# A nanobody against an alphaproteobacterial PAS domain protein

The target, a PAS domain-containing protein from Alphaproteobacteria (possibly just one domain of it): MSIEPVERSQITAAHPVSVLSQYLEKKRSQAHHSTAGRVDLLEIVPLLPWLMIIEDRGQGTDIDFWIKFAGPAITGLIGTDPTGTRISEGLPTKELAETIRRECLHAQLSKQPRFSKDEFKMTGMARKKVFVSVYPLSKSAGLTMDELFWLMAPCDTEMDLNDEGHD

The starting nanobody: QVQLVESGGGLVQAGGSLRLSCAASGSTFPLRNVGWYRQAPGKQRELVAAINNEDFTIYADSVKGRFTLSRDNAKNTVYLQMNSLKPEDTAVYYCNVYVGGDYWGQGTQVTVSS

A model of the two together, with the target as the first chain:
């Protein structure tokens, strides 16, 4: 497992990572801070297959990341559905769990999104290159950075940004 | 209410060292995630380094290898050791804690002469 940081400009505008980034930056500018409370999942339904929502349920000084939701494209890429489990327990390998946790810590601590390229080896299949983003958010008006939107999709994935309503 | 107190700034020649401290004043509230930011005149405030309760640390690329964060949990204090200082490190340095919102200290001036 190796994570390679990338600039957001290296990711095409039609990629799910770019589409989510644009949506979240728009919401951030409207609220003057990052908050999951201003995110309406109904506005990003086409992105949900590639989305994993991670929640920090730690108390006091503890950090305790739980996977609140993992979309079907993510479960297909990793081979299991980790929804409702801790990152340390529900992911298929220790290496993947440690990598995701480290990226969540970095995003949470920096309060900035992170963009990367990674490679997955699925059992019996060729390795897939993916783009990944992780966005740190808060569930309530700035109490903590306690939610992260992790989005992961193959590098060649393109969304149809304007297909509805063409003649 | 958390009050943050920075200390340790000052004037130093290029190549020199300073150690900044950030402590919660009059509070039993533990510092969980502590960030050091800096702002030079006419520039935006930028993250320099940050540390959490697991001693996981991050550094801006411009300071990696020269700056080191550490935490003393018994004193509820975070230290930024700044070595090999350069004139471009000249800025007001702020500590930041995110607890129900951003809390900032008053800042401490660091000036590096050539």
């Amino acid at each position: 497992m190796s994570i390679e940081p990338v600039e957001r400009s290296q990711i095409t505008a039609a990629h799910p990572v770019s589409v989510l980034s644009q949506y979240l930056e728009k919401k951030r500018s409207q609220a003057h801070h990052s908050t999951a409370g201003r995110v309406d999942l109904l506005e990003i339904v086409p992105l949900l297959p590639w989305l994993m929502i991670i929640e920090d349920r730690g108390q006091g000084t503890d950090i305790d990341f739980w996977i609140k939701f993992a979309g079907p494209a993510i479960t297909g890429l990793i081979g299991t559905d980790p929804t409702g489990t801790r990152i340390s327990e529900g992911l298929p390998t220790k290496e993947l769990a440690e990598t995701i946790r480290r990226e969540c810590l970095h995003a949470q601590l920096s309060k900035q999104p992170r963009f990367s390229k990674d490679e997955f080896k699925m059992t019996g299949m060729a390795r897939k290159k993916v783009f990944v983003s992780v966005y740190p958010l808060s569930k309530s008006a700035g109490l903590t950075m306690d939610e992260l939107f992790w989005l992961m999709a193959p590098c060649d994935t393109e969304m149809d940004l304007n297909d509805e309503g063409h003649d | 209410q958390v009050q943050l107190v920075e200390s340790g700034g000052g004037l130093v020649q290029a190549g020199g060292s300073l150690r900044l401290s950030c402590a919660a004043s009059g509070s039993t509230f533990p510092l969980r995630n502590v960030g050091w930011y800096r702002q030079a005149p006419g520039k935006q405030r930028e993250l320099v380094a940050a540390i959490n309760n697991e001693d996981f640390t991050i550094y801006a690329d411009s300071v990696k290898g020269r700056f080191t964060l550490s935490r003393d949990n018994a004193k509820n204090t975070v230290y930024l050791q700044m070595n090999s200082l350069k004139p471009e490190d000249t800025a007001v340095y702020y500590c930041n804690v995110y607890v129900g919102g951003d809390y900032w200290g008053q800042g401490t001036q660091v000036t590096v002469s050539s």

## The site

Initially, the binder's CDR1 meets target Asp56 and the loop around Thr61. CDR2 covers target Ile63 and a helical face running from Arg101 to Ser110, while CDR3 reaches target Lys111 and the region around Thr144. Numbering is sequential along each chain, with no antibody scheme applied.

All structures and outcomes here are computed predictions, untested by experiment.

## CDR3 and the Leu109 patch

The first candidate combines Y98D, G101R and D102E, and ranks better than the start. Binder Tyr98 lies against target Lys111, Thr144 and Met145; the smaller Asp keeps only Thr144 but hydrogen-bonds to it. Binder Glu102 preserves the salt bridge to target Lys111, and binder Arg101 grazes target Leu143. The new hydrogen bond may help, though no edit is isolated. This becomes the current lead.

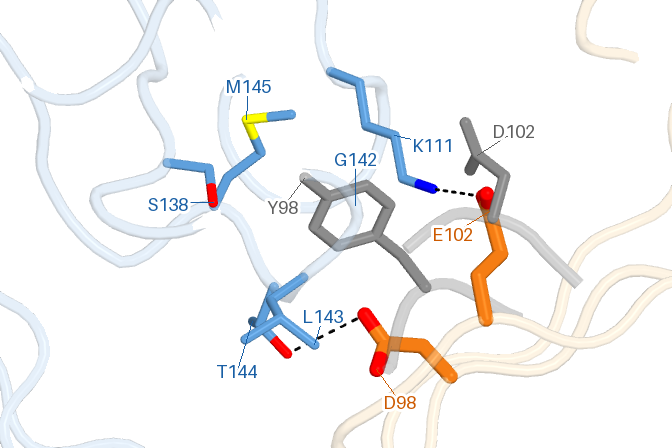
Y98D and D102E near target Lys111 and Thr144, with old side chains gray, new ones orange and target residues blue. These views use one predicted model apiece and draw its polar contacts as dashes; a bond that most other predictions lack is treated as absent in the text.

With N33S, E54D and I58M, predicted affinity decreases sharply. Binder Asp54 still pairs with target Arg101 but no longer reaches Ile63. Binder Met58 loses target Leu109, which binder Ser33 only brushes. Thinner cover over these hydrophobic residues may be the cost, despite new target contacts from framework Tyr37.

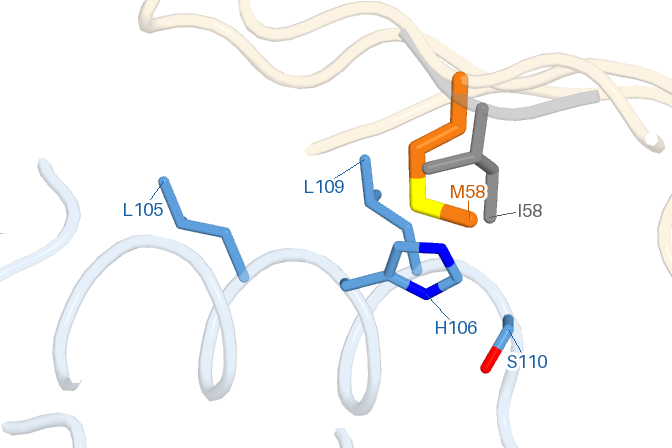
I58M beside target His106, Leu109 and Ser110.

N33Y, D98F and G100S together rank far worse. Binder Tyr33 rests on target Leu109 as Asn did, and binder Ser100 makes no lasting contact. Binder Phe98 touches target Thr144 but has no polar group to hydrogen-bond with it, a plausible part of the loss.

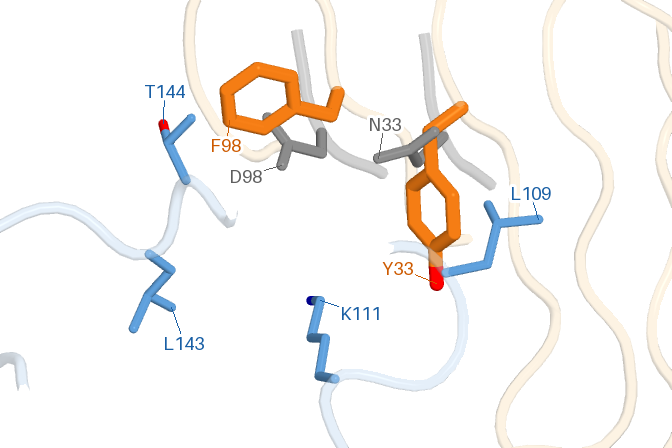
D98F and N33Y with target Thr144 and Leu109.

The set N33F, N52D and D98F is predicted to be very damaging. Binder Asp52 gains a salt bridge to target Arg101 and trades Leu109 for Leu105, while binder Phe33 stays on Leu109. Position 98 again loses its hydrogen bond. The nanobody also shifts, taking its Pro30 off target Thr61 and its Ala50 off Leu109, so the extra charge pair apparently cannot compensate.

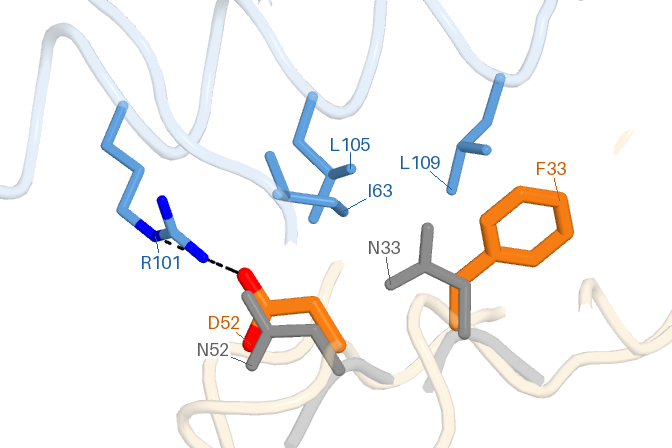
N52D and N33F near target Arg101 and Leu109, with the old binder overlaid on the new pose.

Combining P30G, D98Y and R101G gives a worse rank. Two of these restore starting residues in CDR3, and binder Tyr98 contacts target Leu143 and Thr144 without the hydrogen bond. Binder Gly101 only skims target Gly142, and Gly30 gives up the proline ring that lay on target Thr61. Any of these could contribute.

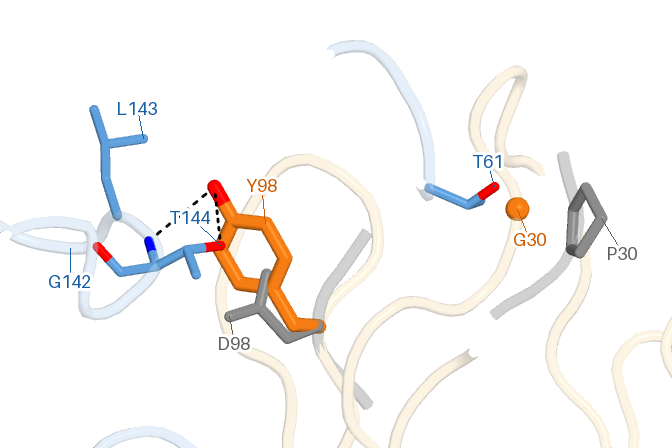
D98Y and P30G with target Leu143, Thr144 and Thr61.

## The Thr61 loop and the helical face

A candidate carrying R32F, A50W and I58H ranks far worse, and the model cannot place it reliably. In the current lead, binder Arg32 forms a salt bridge with target Asp56 and hydrogen-bonds to the Gly60 backbone; Phe can do neither. Binder Ala50 and Ile58 both sit on target Leu109, where a bulky Trp or more polar His might fit poorly.

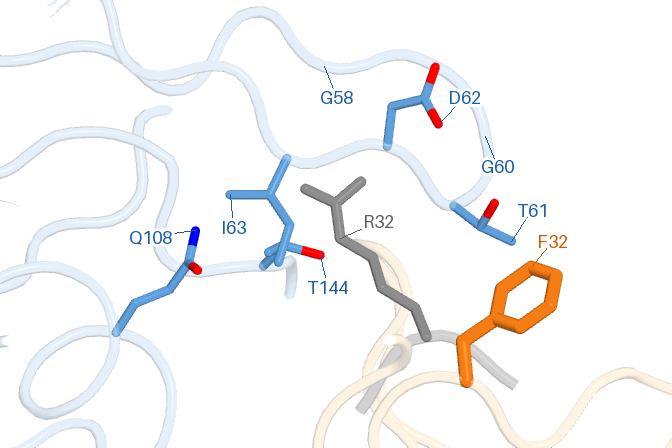
R32F near target Gly60 and Thr61, with the variant overlaid on the earlier design's pose.

Predicted affinity decreases with R32Y, I51T and D98N. Binder Tyr32 leans on target Gly60 but loses both the salt bridge and the backbone hydrogen bond. Binder Asn98, although similar in shape to Asp, makes no hydrogen bond to target Thr144. Position 51 remains marginal to the interface, so the lost polar contacts seem the likelier cause.

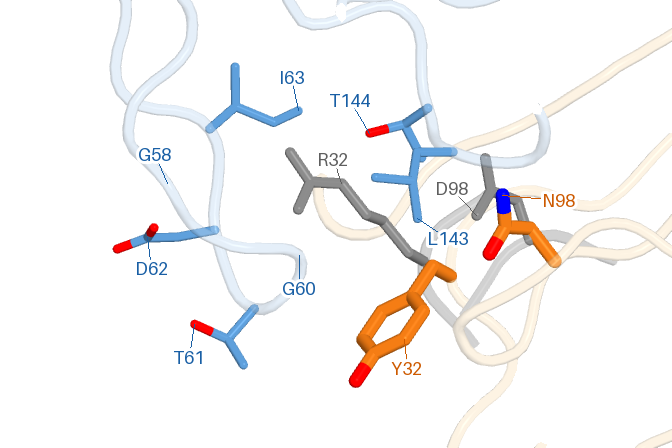
R32Y and D98N with target Gly60 and Thr144.

P30A, E54S and G100K produce a much lower rank. Binder Ser54 is short and neutral, surrendering both target Ile63 and the salt bridge to target Arg101. Binder Ala30 hardly reaches target Thr61, and Lys100 only grazes target Leu143 and Thr144. The unedited binder Asp98 loses its hydrogen bond too, suggesting trouble on both sides of the site.

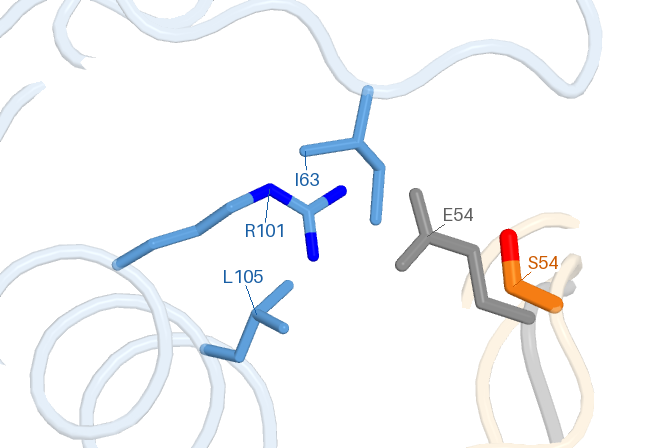
E54S beside target Ile63, Arg101 and Leu105.

Next come I51L, N53S and F56K, predicted to be strongly damaging. Binder Ser53 retains Asn's hydrogen bond to the target Thr61 backbone, and Leu51 stays peripheral. Binder Phe56 spreads across target Arg102, Leu105 and His106, whereas Lys keeps only His106. Swapping a broad ring for a positive charge near the target's arginines is the likeliest problem.

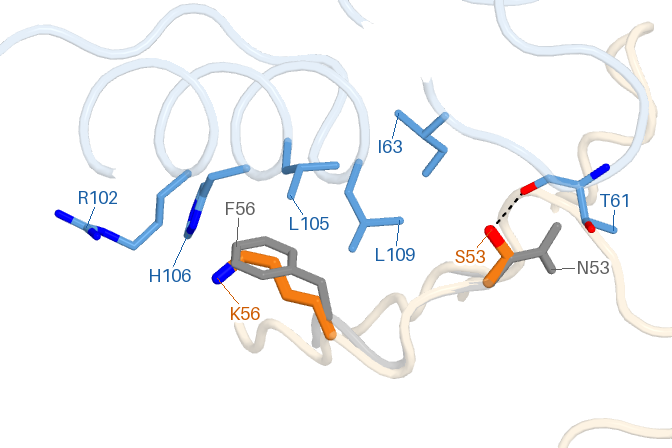
F56K and N53S with target Arg102, Leu105, His106 and Thr61.

## The loop contacts at Thr61 and Thr144

F29S, N33S and N53S are jointly predicted to be advantageous. Binder position 29 has no stable contact before or after, Ser33 eases away from target Leu109, and Ser53 keeps the hydrogen bond to target Thr61. The gains appear in CDR3: binder Gly100 and Glu102 form backbone hydrogen bonds with target Thr144 and Gly142 respectively, and binder Arg101 settles on target Leu143. The edited residues' own contacts do not explain this.

All three edits carry forward in the current lead. N33S and N53S each appeared in an earlier losing candidate, which shows how little a combined result says about one edit.

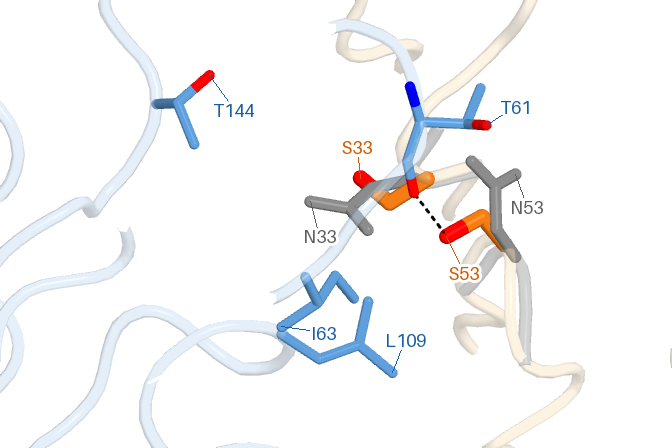
N53S and N33S with target Thr61 and Leu109.

The combination P30R, I51V and G100I ranks worse. Binder Arg30 still touches target Thr61, and Val51 remains marginal. Binder Ile100 keeps just one of glycine's two hydrogen bonds to target Thr144, and binder Glu102 no longer fits closely against target Gly142. A branched side chain may hinder the backbone approach that glycine allows.

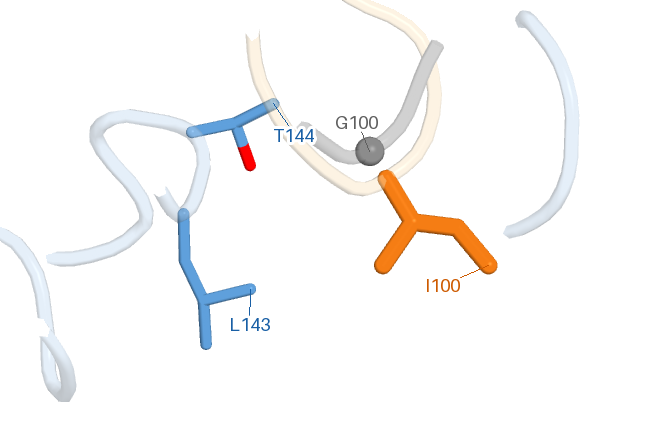
G100I beside target Leu143 and Thr144.

For A50I, D98T and E102F, predicted affinity falls steeply and no dependable pose emerges. Phe cannot replace binder Glu102's salt bridge to target Lys111. Thr removes the carboxylate facing target Thr144, and Ile adds bulk where binder Ala50 meets target Leu109. Their separate effects remain unknown.

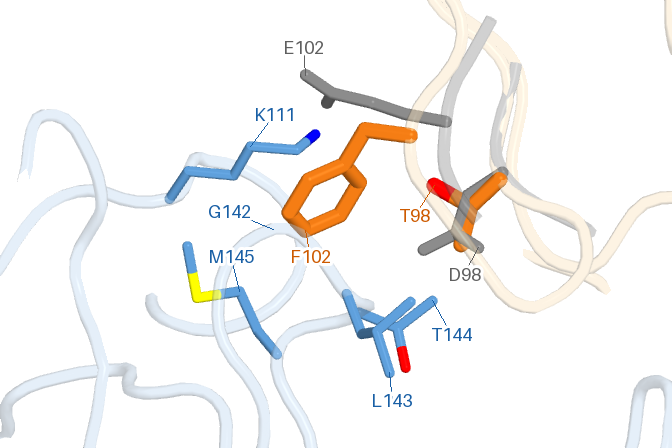
E102F and D98T near target Lys111 and Thr144.

I51Y, S53Y and G100S lower the rank. Binder Tyr51 still scarcely meets the target, Tyr53 loses the hydrogen bond to target Thr61, and Ser100 loses both bonds to target Thr144. Binder Asn52 and Phe56 also leave target Leu109. New framework contacts with target Lys111 apparently fail to offset these losses.

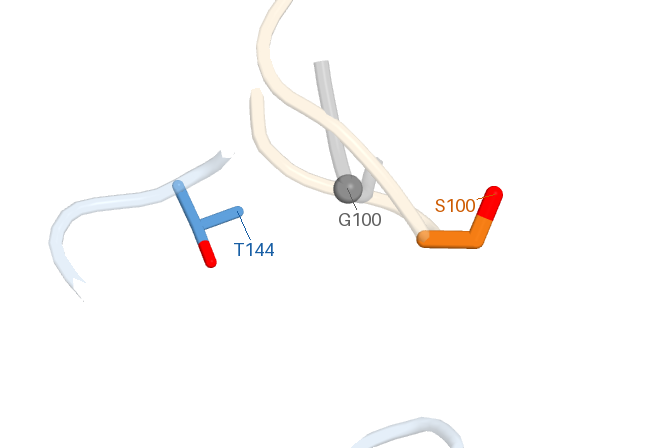
G100S beside target Thr144.

R32L, S33W and F56E rank far worse, leaving the binding pose uncertain. Leu lacks the charge and hydrogen-bond donors that binder Arg32 offers the target. Trp could crowd target Leu109, while Glu replaces the ring covering Leu105 and Leu109 with a charge. Each is a plausible liability.

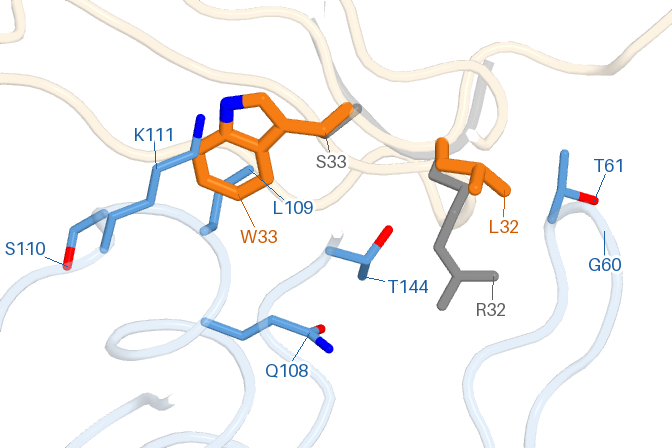
R32L and S33W near target Gly60, Thr61 and Leu109, with the variant overlaid on the earlier design's pose.

With S53L, E54Q and E102D, the predicted effect is severely damaging. Binder Leu53 touches target Thr61 without hydrogen-bonding. Binder Gln54 keeps target Ile63 but, being neutral, loses the salt bridge to target Arg101. Binder Asp102 retains its polar contacts, though it fits less closely against target Gly142. Binder Arg32 and Asn52 also shed contacts, so the inferred weakness lies mainly around CDR2.

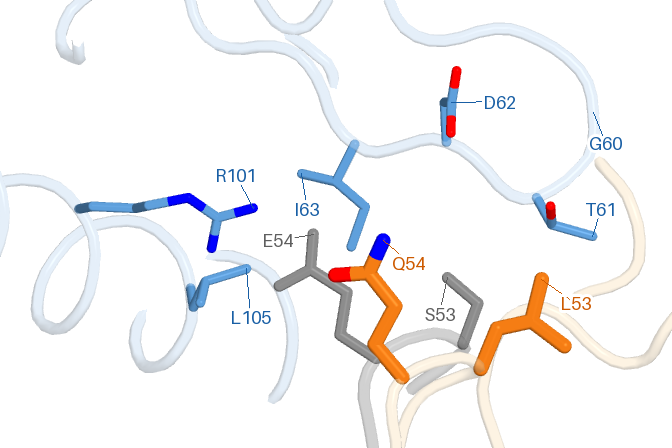
E54Q and S53L with target Ile63, Arg101 and Thr61.

## What the interface asks of a binder

The best design carries F29S, N33S, N53S, Y98D, G101R and D102E. It ranks far better than the start, with a confidently predicted interface.

Its sequence: QVQLVESGGGLVQAGGSLRLSCAASGSTSPLRSVGWYRQAPGKQRELVAAINSEDFTIYADSVKGRFTLSRDNAKNTVYLQMNSLKPEDTAVYYCNVDVGREYWGQGTQVTVSS

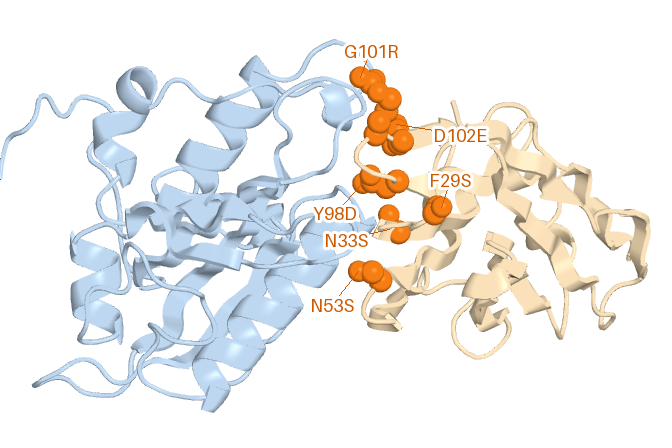
The final complex, with the target pale blue, the binder pale orange and side chains differing from the start as orange spheres.

Because edits always came in groups, preferences at single positions are inferences. The predictions favor three charge pairs: binder Arg32 with target Asp56, binder Glu54 with target Arg101, and an acid at binder 102 with target Lys111.

Between them, the target's helical face appears to want nonpolar cover from binder Phe56 and Ile58, with a small Ala50 and Ser33 beside target Leu109.

At the target's loops, the predictions favor compact binder residues: Pro30 and a hydrogen-bonding Ser or Asn at 53 for Thr61, and Asp98 and Gly100 for Thr144. They argue against neutralizing the charge pairs, charging binder position 56, or adding bulk at binder positions 33, 50, 53, 98 and 100.